The target is an AMP-binding protein from the Terrabacteria group, possibly a single domain of it.

Target sequence: MNTNLKLSNRPEHTVQKLFEQQVIQNPDSVALVYKDQQLTYKELNEKVNQLAFYLQKRNIGPESMVGVYIERSLEMIVSILGIIKAGGAYVPLDPAYPTKRLKYILKDANIQVLLTQSHLTQWIPKEIDCIDIKEHEMNISREKNINPTIEVKPDNLAYV

Starting minibinder sequence: MQFIIFRIGNTYYAELKYDDDDDDDDPLKFTAKKNPNVSEEDILRLLKFLFGFFADDEEIILEQ

Modelled complex:
């Protein structure tokens, strides 16, 4: 049975659906752990949804490429999923990479918005909009925590 | 960074760690569960999407 004919050909749409299925099936299960911090699927999904609405208000959506320049943390995963739920695509920027390599990635992907941590941003060109989601936590937490609606256009369904 | 996925029963664990000699490193961990509506392939796609693009090295250990 080919149950995947309706799935988006865009990886981020497929991942969003897979993540949301985990939330429905296992809302109270621990999803994410770093050191002594943890989030259940429900808690993670709520933070991710709030971030997604926050990003949408900043015009992040389909066709947006947003950098993720964050050390290992809960915020790293929240950022990835928030970008996807906003409709964008993420570009990983590993803080352990040399700065020259990171600058190349920023230029090559033409990144204009970066989810990051304020202690990492000294070398980043000023024209790039740097958002530390921990510093903006209060504003983000005021957003809706329900799943954002992603409109699927007919030309987004590249049936194979 | 290094990224590993392993399975215990129907539960899949993904861990992301820096490639260094620090024995007290605490990896970032993500956990997903297989069920009748979610295949192993689906779970691996999710875990690789979340961690795989940050890692230079990948190891997947699935017990049969």
């Amino acid at each position: 049975m080919n149950t995947n004919l309706k799935l988006s050909n865009r990886p981020e749409h497929t991942v969003q659906k897979l993540f949301e299925q985990q939330v429905i099936q296992n809302p109270d299960s621990v999803a994410l752990v770093y050191k002594d911090q943890q989030l259940t699927y429900k808690e993670l999904n709520e933070k991710v949804n709030q971030l997604a609405f926050y990003l949408q208000k900043r015009n992040i959506g389909p066709e947006s490429m947003v950098g993720v320049y964050i050390e290992r943390s809960l915020e790293m995963i929240v950022s990835i999923l928030g970008i996807i739920k906003a409709g964008g695509a993420y570009v990983p920027l590993d803080p352990a990479y040399p700065t020259k390599r990171l600058k190349y990635i920023l230029k090559d992907a033409n990144i204009q918005v970066l989810l990051t941590q304020s202690h990492l941003t000294q070398w980043i060109p000023k024209e790039i909009d740097c958002i530390d989601i921990k510093e903006h936590e209060m504003n983000i937490s005021r957003e809706k925590n329900i799943n954002p609606t992603i409109e699927v256009k007919p030309d987004n369904l590249a049936y194979v | 960074m290094q990224f590993i996925i392993f399975r215990i029963g129907n539960t899949y664990y993904a861990e992301l760690k820096y490639d260094d000699d620090d024995d007290d490193d605490d990896p970032l961990k993500f956990t997903a569960k297989k069920n009748p509506n979610v295949s192993e392939e689906d779970i691996l796609r999710l875990l690789k999407f979340l961690f795989g693009f940050f890692a230079d090295d990948e190891e997947i250990i699935l017990e049969q």

All structures and changes in binding described here were predicted by computer, not measured.

## Round 1

The binder's phenylalanine 3 was changed to leucine, threonine 31 to isoleucine and phenylalanine 53 to aspartate. The result was expected to be a stronger binder and became the baseline.

Position 31, in the binder's third strand, kept its backbone hydrogen bonds to target Ala31 and Tyr41. In the helix, Asp53 still touched target Pro92 but lost the phenylalanine's contact with Tyr90. Position 3 had no steady target contact before or after. Isoleucine suits strands and may have steadied this one, but the contacts did not explain the gain.

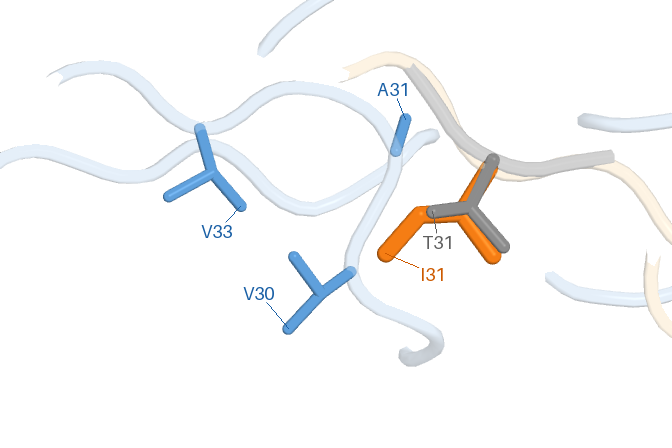
Threonine 31 to isoleucine near target Val30, Ala31 and Val33, with the old side chain gray, the new one orange and target residues blue. Each close-up shows one of several predicted models, with close polar atoms joined by dashes; the discussion ignores those that don't recur across predictions.

## Round 2

Changing aspartate 26 to asparagine, lysine 29 to glutamine and asparagine 37 to glutamate gave a binder expected to match the baseline, which stayed.

Loop residue Asn26 lay against target Lys35 and hydrogen-bonded through the backbone to Arg72, just as aspartate had, so the charge seemed dispensable. Gln29 stopped packing against target Val33 but kept their backbone pairing. Glu37 only grazed target Gln25.

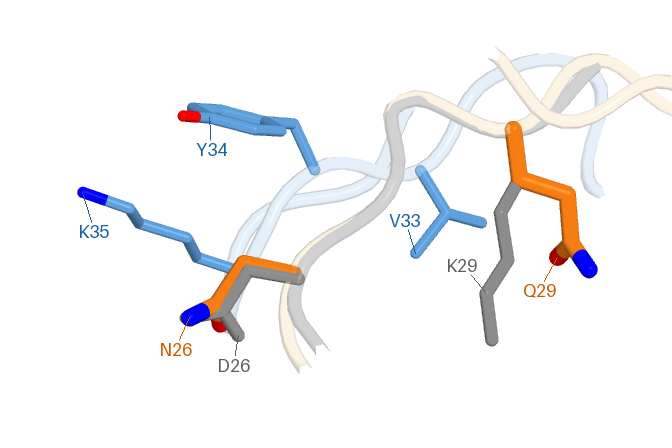
Aspartate 26 to asparagine and lysine 29 to glutamine, beside target Val33, Tyr34 and Lys35.

## Round 3

Lysine 17 went to arginine, arginine 45 to histidine, phenylalanine 49 to alanine and aspartate 53 to glutamate. No change in binding was expected, and the baseline was kept.

Shrinking helix residue 49 gave up contact with target Glu12, Ile84 and the Tyr90 side chain, leaving Val15 and the backbone hydrogen bond to Tyr90. New contacts may have compensated: His45 bonded to the backbone of target His13, and Glu53 reached target Tyr90. Position 17 remained at the fringe of target Arg72.

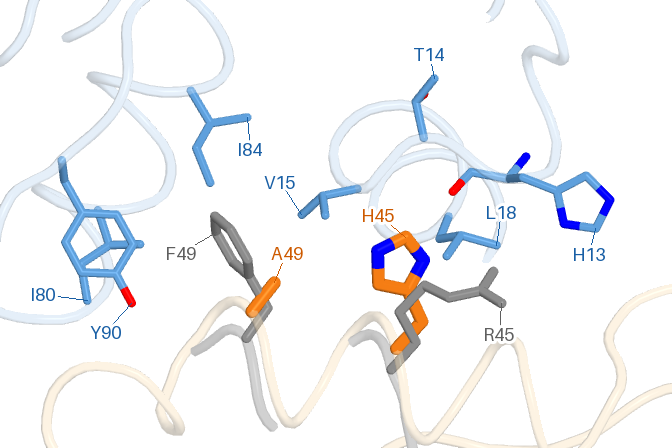
Phenylalanine 49 to alanine and arginine 45 to histidine, with target His13, Val15, Leu18, Ile84 and Tyr90.

## Round 4

With aspartate 24 changed to asparagine, phenylalanine 30 to tyrosine and phenylalanine 49 to methionine, the design was expected to be a much weaker binder. It was dropped.

The variant could not be placed reliably on the target. In the baseline, Asp24 formed a salt bridge with target Arg72, Phe49 covered target Val15, Ile84 and Tyr90, and strand residue Phe30 sat among target Phe19, Leu32, Tyr41, Leu44 and Ile77. A hydroxyl is costly to bury in such nonpolar surroundings, which made Tyr30 a plausible but unproven cause.

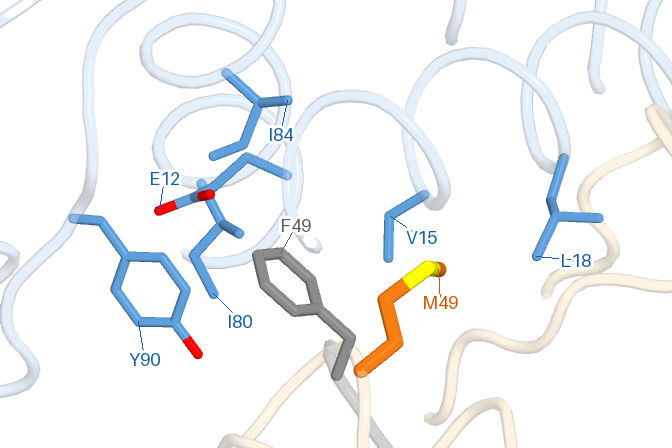
Phenylalanine 49 to methionine, overlaid on the baseline pose near target Val15, Ile80, Ile84 and Tyr90.

## Round 5

Substituting isoleucine 31 to phenylalanine, lysine 33 to asparagine and valine 38 to serine produced what was expected to be a weaker binder, so the baseline stood.

Strand positions 31 and 33 retained their backbone hydrogen bonds. In the following loop, Val38 had rested on target Gln21, whereas the smaller, polar serine only brushed Gln21 and Gln22. That loss may have mattered, as may the binder's Lys29 slipping off target Val33, despite some new packing elsewhere.

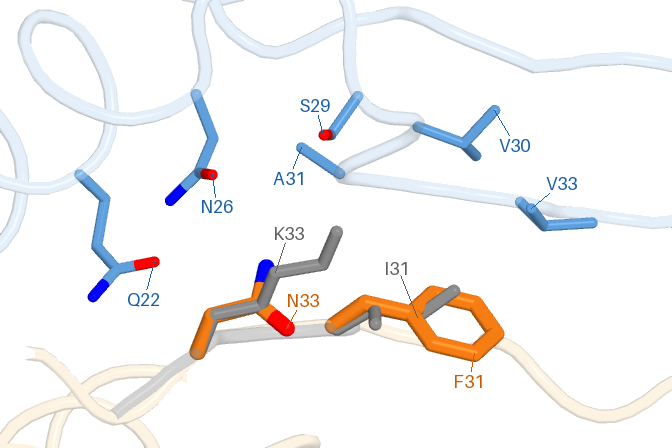
Isoleucine 31 to phenylalanine and lysine 33 to asparagine, near target Gln22, Ser29, Val30 and Ala31.

## Round 6

Phenylalanine 30 became proline, phenylalanine 51 became tyrosine and phenylalanine 54 became valine. A far weaker binder was expected, and nothing was carried forward.

No dependable binding arrangement emerged. Proline lacks a backbone NH and disrupts strands, and it could hardly fill Phe30's pocket. In the helix, Phe51 had contacted target Ile77, while Phe54 had spanned target Val68, Met76, Tyr90 and Pro92, probably beyond valine's reach. Any of these changes could have contributed.

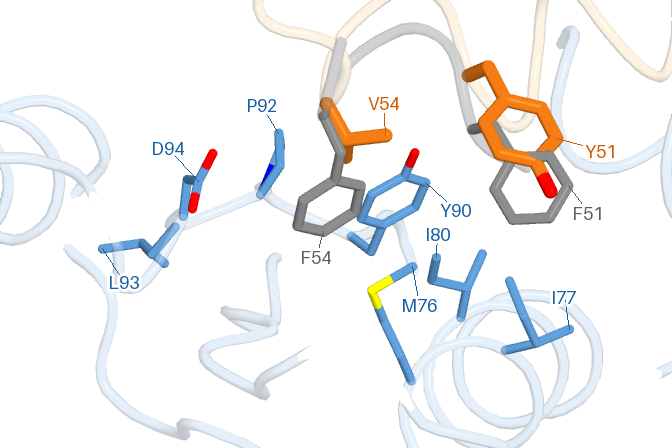
Phenylalanine 54 to valine and phenylalanine 51 to tyrosine, overlaid on the baseline pose by target Met76, Ile77, Tyr90 and Pro92.

## Round 7

The substitutions were isoleucine 31 to methionine, phenylalanine 51 to leucine and phenylalanine 54 to tyrosine. This design was expected to bind about as well as the baseline and did not replace it.

Met31 kept the backbone bonds and added contact with target Val30, while Leu51 only skimmed target Met76 and Ile77. Tyr54 stayed against target Met76 and Pro92, exchanged Tyr90 for Asp94, and hydrogen-bonded to the backbone of Val68. Finding a partner may have made its hydroxyl tolerable.

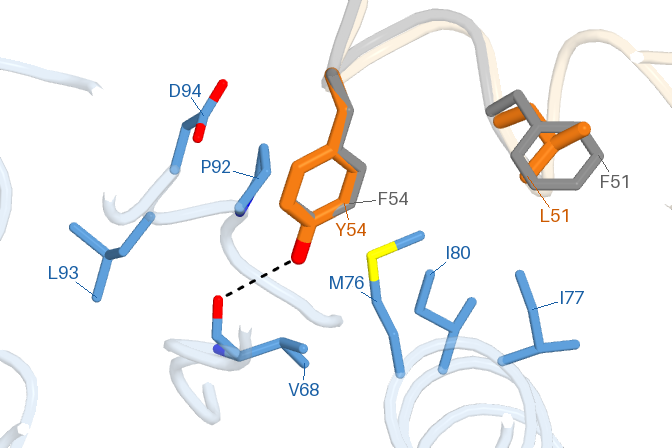
Phenylalanine 54 to tyrosine and phenylalanine 51 to leucine, with target Val68, Met76, Ile77, Pro92 and Asp94.

## Round 8

Alanine 14 was changed to glycine, tyrosine 18 to glutamate, lysine 29 to glutamine and aspartate 53 to glycine. Expected to be a stronger binder, this design became the new baseline.

Loop residue Glu18 lay against target Arg72, as tyrosine had, and added a salt bridge. This charge pairing was the likeliest source of the gain, though it was not tested alone and the binder's Asp24 no longer held that arginine. Gln29 kept only its backbone pairing with target Val33, Gly53 hardly reached target Pro92, and position 14 stayed out of steady contact. Some packing on target Leu18 and Leu32 was lost.

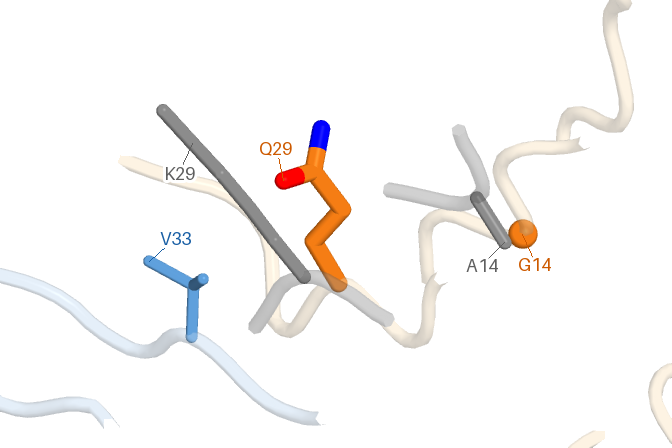
Lysine 29 to glutamine and alanine 14 to glycine, shown with target Val33.

## Round 9

This round combined aspartate 24 to histidine, glutamine 29 to glycine, phenylalanine 30 to tyrosine and lysine 33 to arginine. The design was expected to be a much weaker binder and was set aside.

As in round 4, a Tyr30 variant had no trustworthy placement, strengthening the suspicion that the pocket disfavored a hydroxyl. However, flexible Gly29 could also have loosened the strand pairing with target Val33, and arginine might have disturbed Lys33's hydrogen bonds to target Gln22 and Ser29.

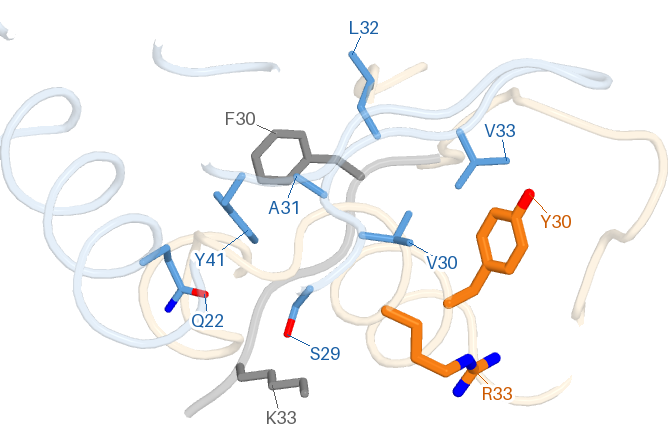
Phenylalanine 30 to tyrosine and lysine 33 to arginine, overlaid on the baseline pose near target Gln22, Ser29, Leu32 and Tyr41.

## Round 10

Aspartate 26 to asparagine, asparagine 35 to serine and glutamate 63 to leucine left the expected binding essentially unchanged. The baseline remained.

Asn26 again reproduced aspartate's contacts with target Lys35 and Arg72. Loop residue Ser35 turned a glancing contact with target Gln25 into a hydrogen bond, perhaps worth little where water could compete. Position 63 had no steady target partner in either form.

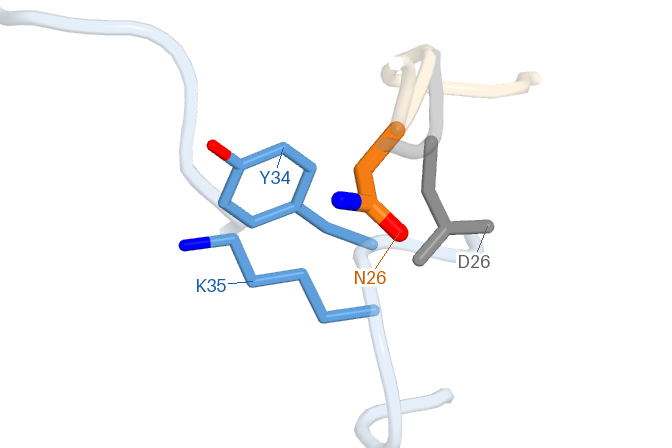
Aspartate 26 to asparagine beside target Tyr34 and Lys35.

## Round 11

Proline 27 was replaced by alanine, asparagine 35 by serine and asparagine 37 by glutamate. The variant was expected to be neither a stronger nor a weaker binder and was not adopted.

Like proline, Ala27 only skirted target Val33, Tyr34 and Arg72, suggesting that this loop did not need the rigid ring. Ser35 and Glu37 both hydrogen-bonded to target Gln25, again without evident benefit.

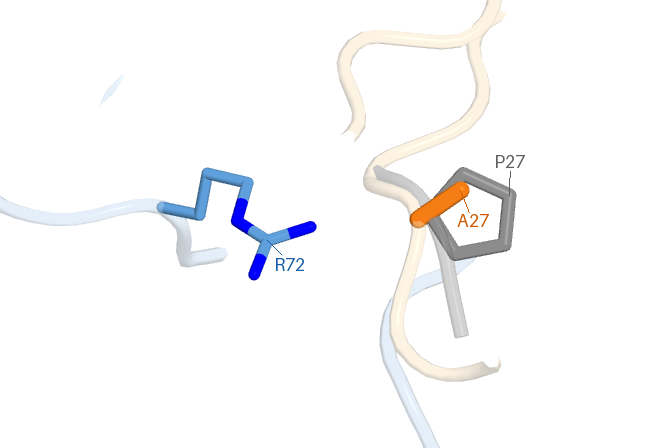
Proline 27 to alanine near target Arg72.

## Round 12

After changing proline 27 to tryptophan, asparagine 35 to threonine, asparagine 37 to leucine and glutamate 41 to aspartate, expected binding stayed level, so the baseline held.

Even the large Trp27 found no pocket, adding just a light touch on target Lys35. Thr35 packed and hydrogen-bonded against target Gln25, Leu37 stayed peripheral, and helix position 41 made no steady contact. Extra hydrophobic bulk in these loops apparently had little to bury itself against.

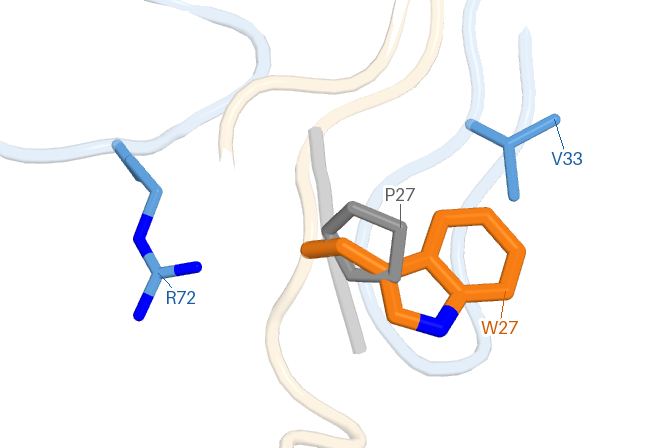
Proline 27 to tryptophan near target Val33 and Arg72.

## Round 13

Aspartate 26 to asparagine, proline 27 to alanine and asparagine 37 to glutamate were tried together. An equally strong binder was expected, and the baseline was retained.

Asn26 lost contact with target Lys35 but kept the backbone bond to Arg72. Ala27 and Glu37 remained marginal, and Glu37 did not repeat its bond to target Gln25. These loop side chains again appeared to contribute little.

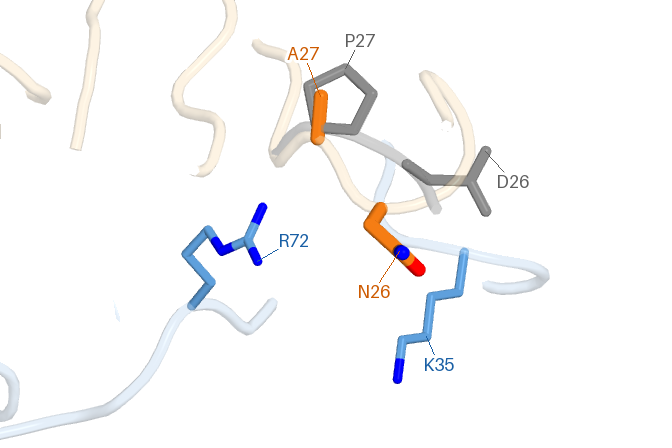
Aspartate 26 to asparagine and proline 27 to alanine, with target Lys35 and Arg72.

## Round 14

Leucine 28 went to valine, glutamate 41 to glutamine, arginine 45 to tyrosine and leucine 46 to alanine. The outcome was expected to be a comparable binder, leaving the baseline in place.

In the strand, the shorter Val28 held target Tyr34, Arg72 and Ser73 but no longer reached Leu32 or Ile77. Helix residue Tyr45 gained packing against target Arg10 and Val15, possibly offsetting that loss. Position 46 only grazed target Val15 either way, and position 41 still lacked a partner.

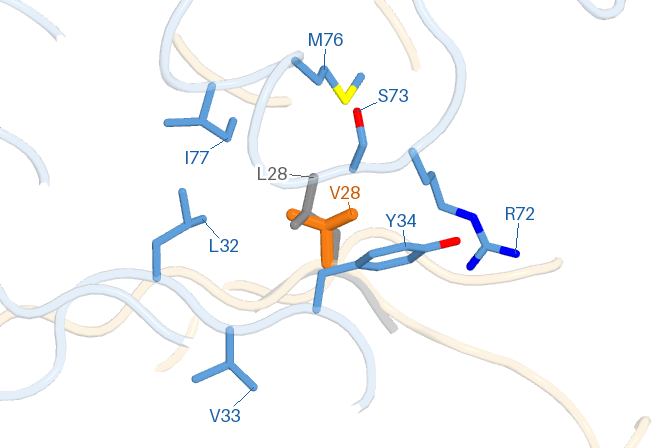
Leucine 28 to valine among target Leu32, Tyr34, Arg72, Ser73 and Ile77.

## Round 15

Leucine 16 was changed to glutamine, lysine 33 to glutamine and phenylalanine 49 to tyrosine. This was expected to be a far weaker binder and was discarded.

The predicted complex was too uncertain to read contacts from. Leu16, in the second strand, had lain against target Met76 and Arg72, with a backbone bond to the latter. Glutamine put a polar group there, as tyrosine did at Phe49's site by target Val15, Ile80 and Ile84. Both may have been costly, and Lys33's bond to target Ser29 was also at risk.

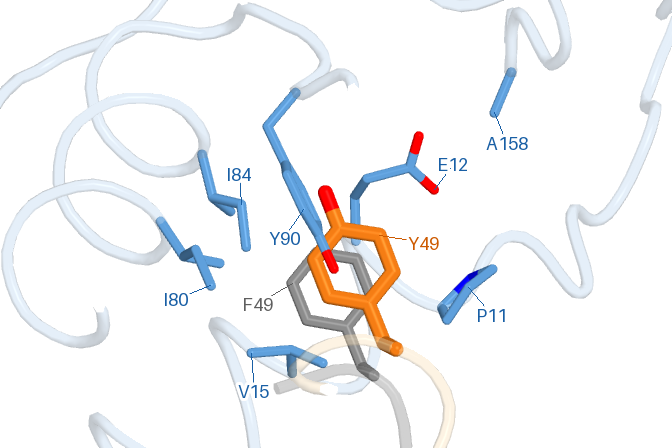
Phenylalanine 49 to tyrosine, shown with target Val15, Ile80, Ile84 and Tyr90.

## Round 16

Isoleucine 31 to threonine, phenylalanine 49 to tyrosine and leucine 50 to methionine gave a design expected to be a weaker binder. The baseline stayed.

Tyr49 kept phenylalanine's contacts, so it probably did not explain round 15 alone, but its hydroxyl found no target partner. Thr31 added a bond to the backbone of target Val30. Met50 reached target Ile77 as well as Leu81, while the binder's Phe30 shifted from target Ile77 toward Ala31 and Leu32. The contacts offered no clear cause, though an unpaired hydroxyl or the reversal of round 1's isoleucine could have contributed.

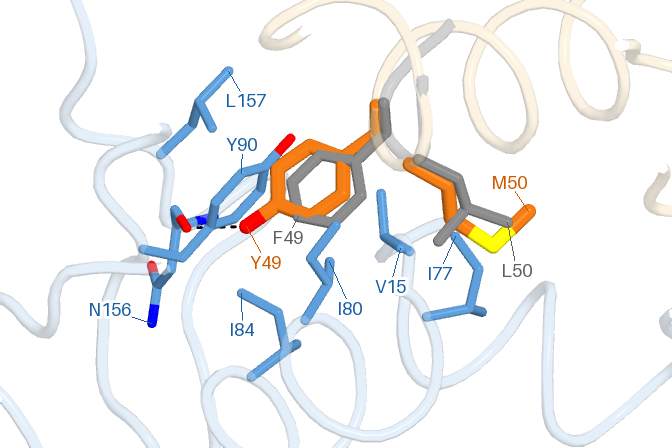
Phenylalanine 49 to tyrosine and leucine 50 to methionine, near target Val15, Ile77, Ile84 and Tyr90.

## What the predictions favor

The best design came from round 8 and was expected to be a stronger binder than the start. It carried Leu3, Gly14, Glu18, Gln29, Ile31 and Gly53.

Final sequence: MQLIIFRIGNTYYGELKEDDDDDDDDPLQFIAKKNPNVSEEDILRLLKFLFGGFADDEEIILEQ

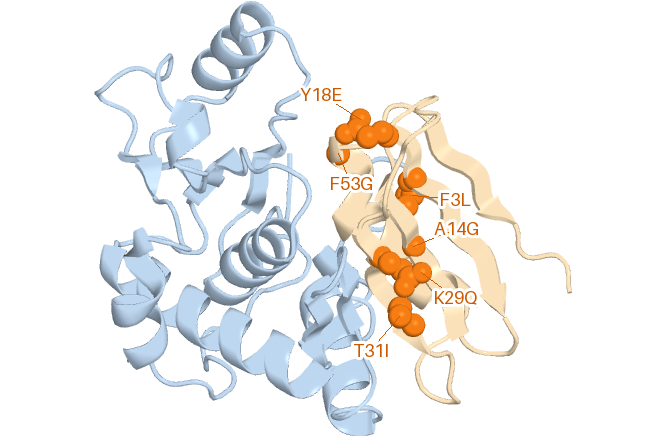
The final complex, with the target pale blue, the binder pale orange and side chains differing from the start as orange spheres.

The predictions favor a binder strand whose backbone pairs with target Ala31 and Val33, with isoleucine or methionine at position 31 and phenylalanine at 30 reaching target Phe19, Tyr41, Leu44 and Ile77. Binder positions 16 and 28 appear to suit aliphatic side chains, and glutamate at 18 complements target Arg72. Along the helix, the favored design sets Phe49 against target Val15, Ile80, Ile84 and Tyr90, Leu50 against target Leu81, and an aromatic residue at 54 against target Met76 and Pro92. Position 53 needs no large side chain, and loop positions 26, 27, 35 and 37 are permissive.

Because substitutions came in groups, the cautions are inferences. The predictions argue most strongly against tyrosine or proline at binder position 30. More tentatively, they disfavor glutamine at 16, tyrosine at 49, valine at 54, and replacing Lys33 or Val38.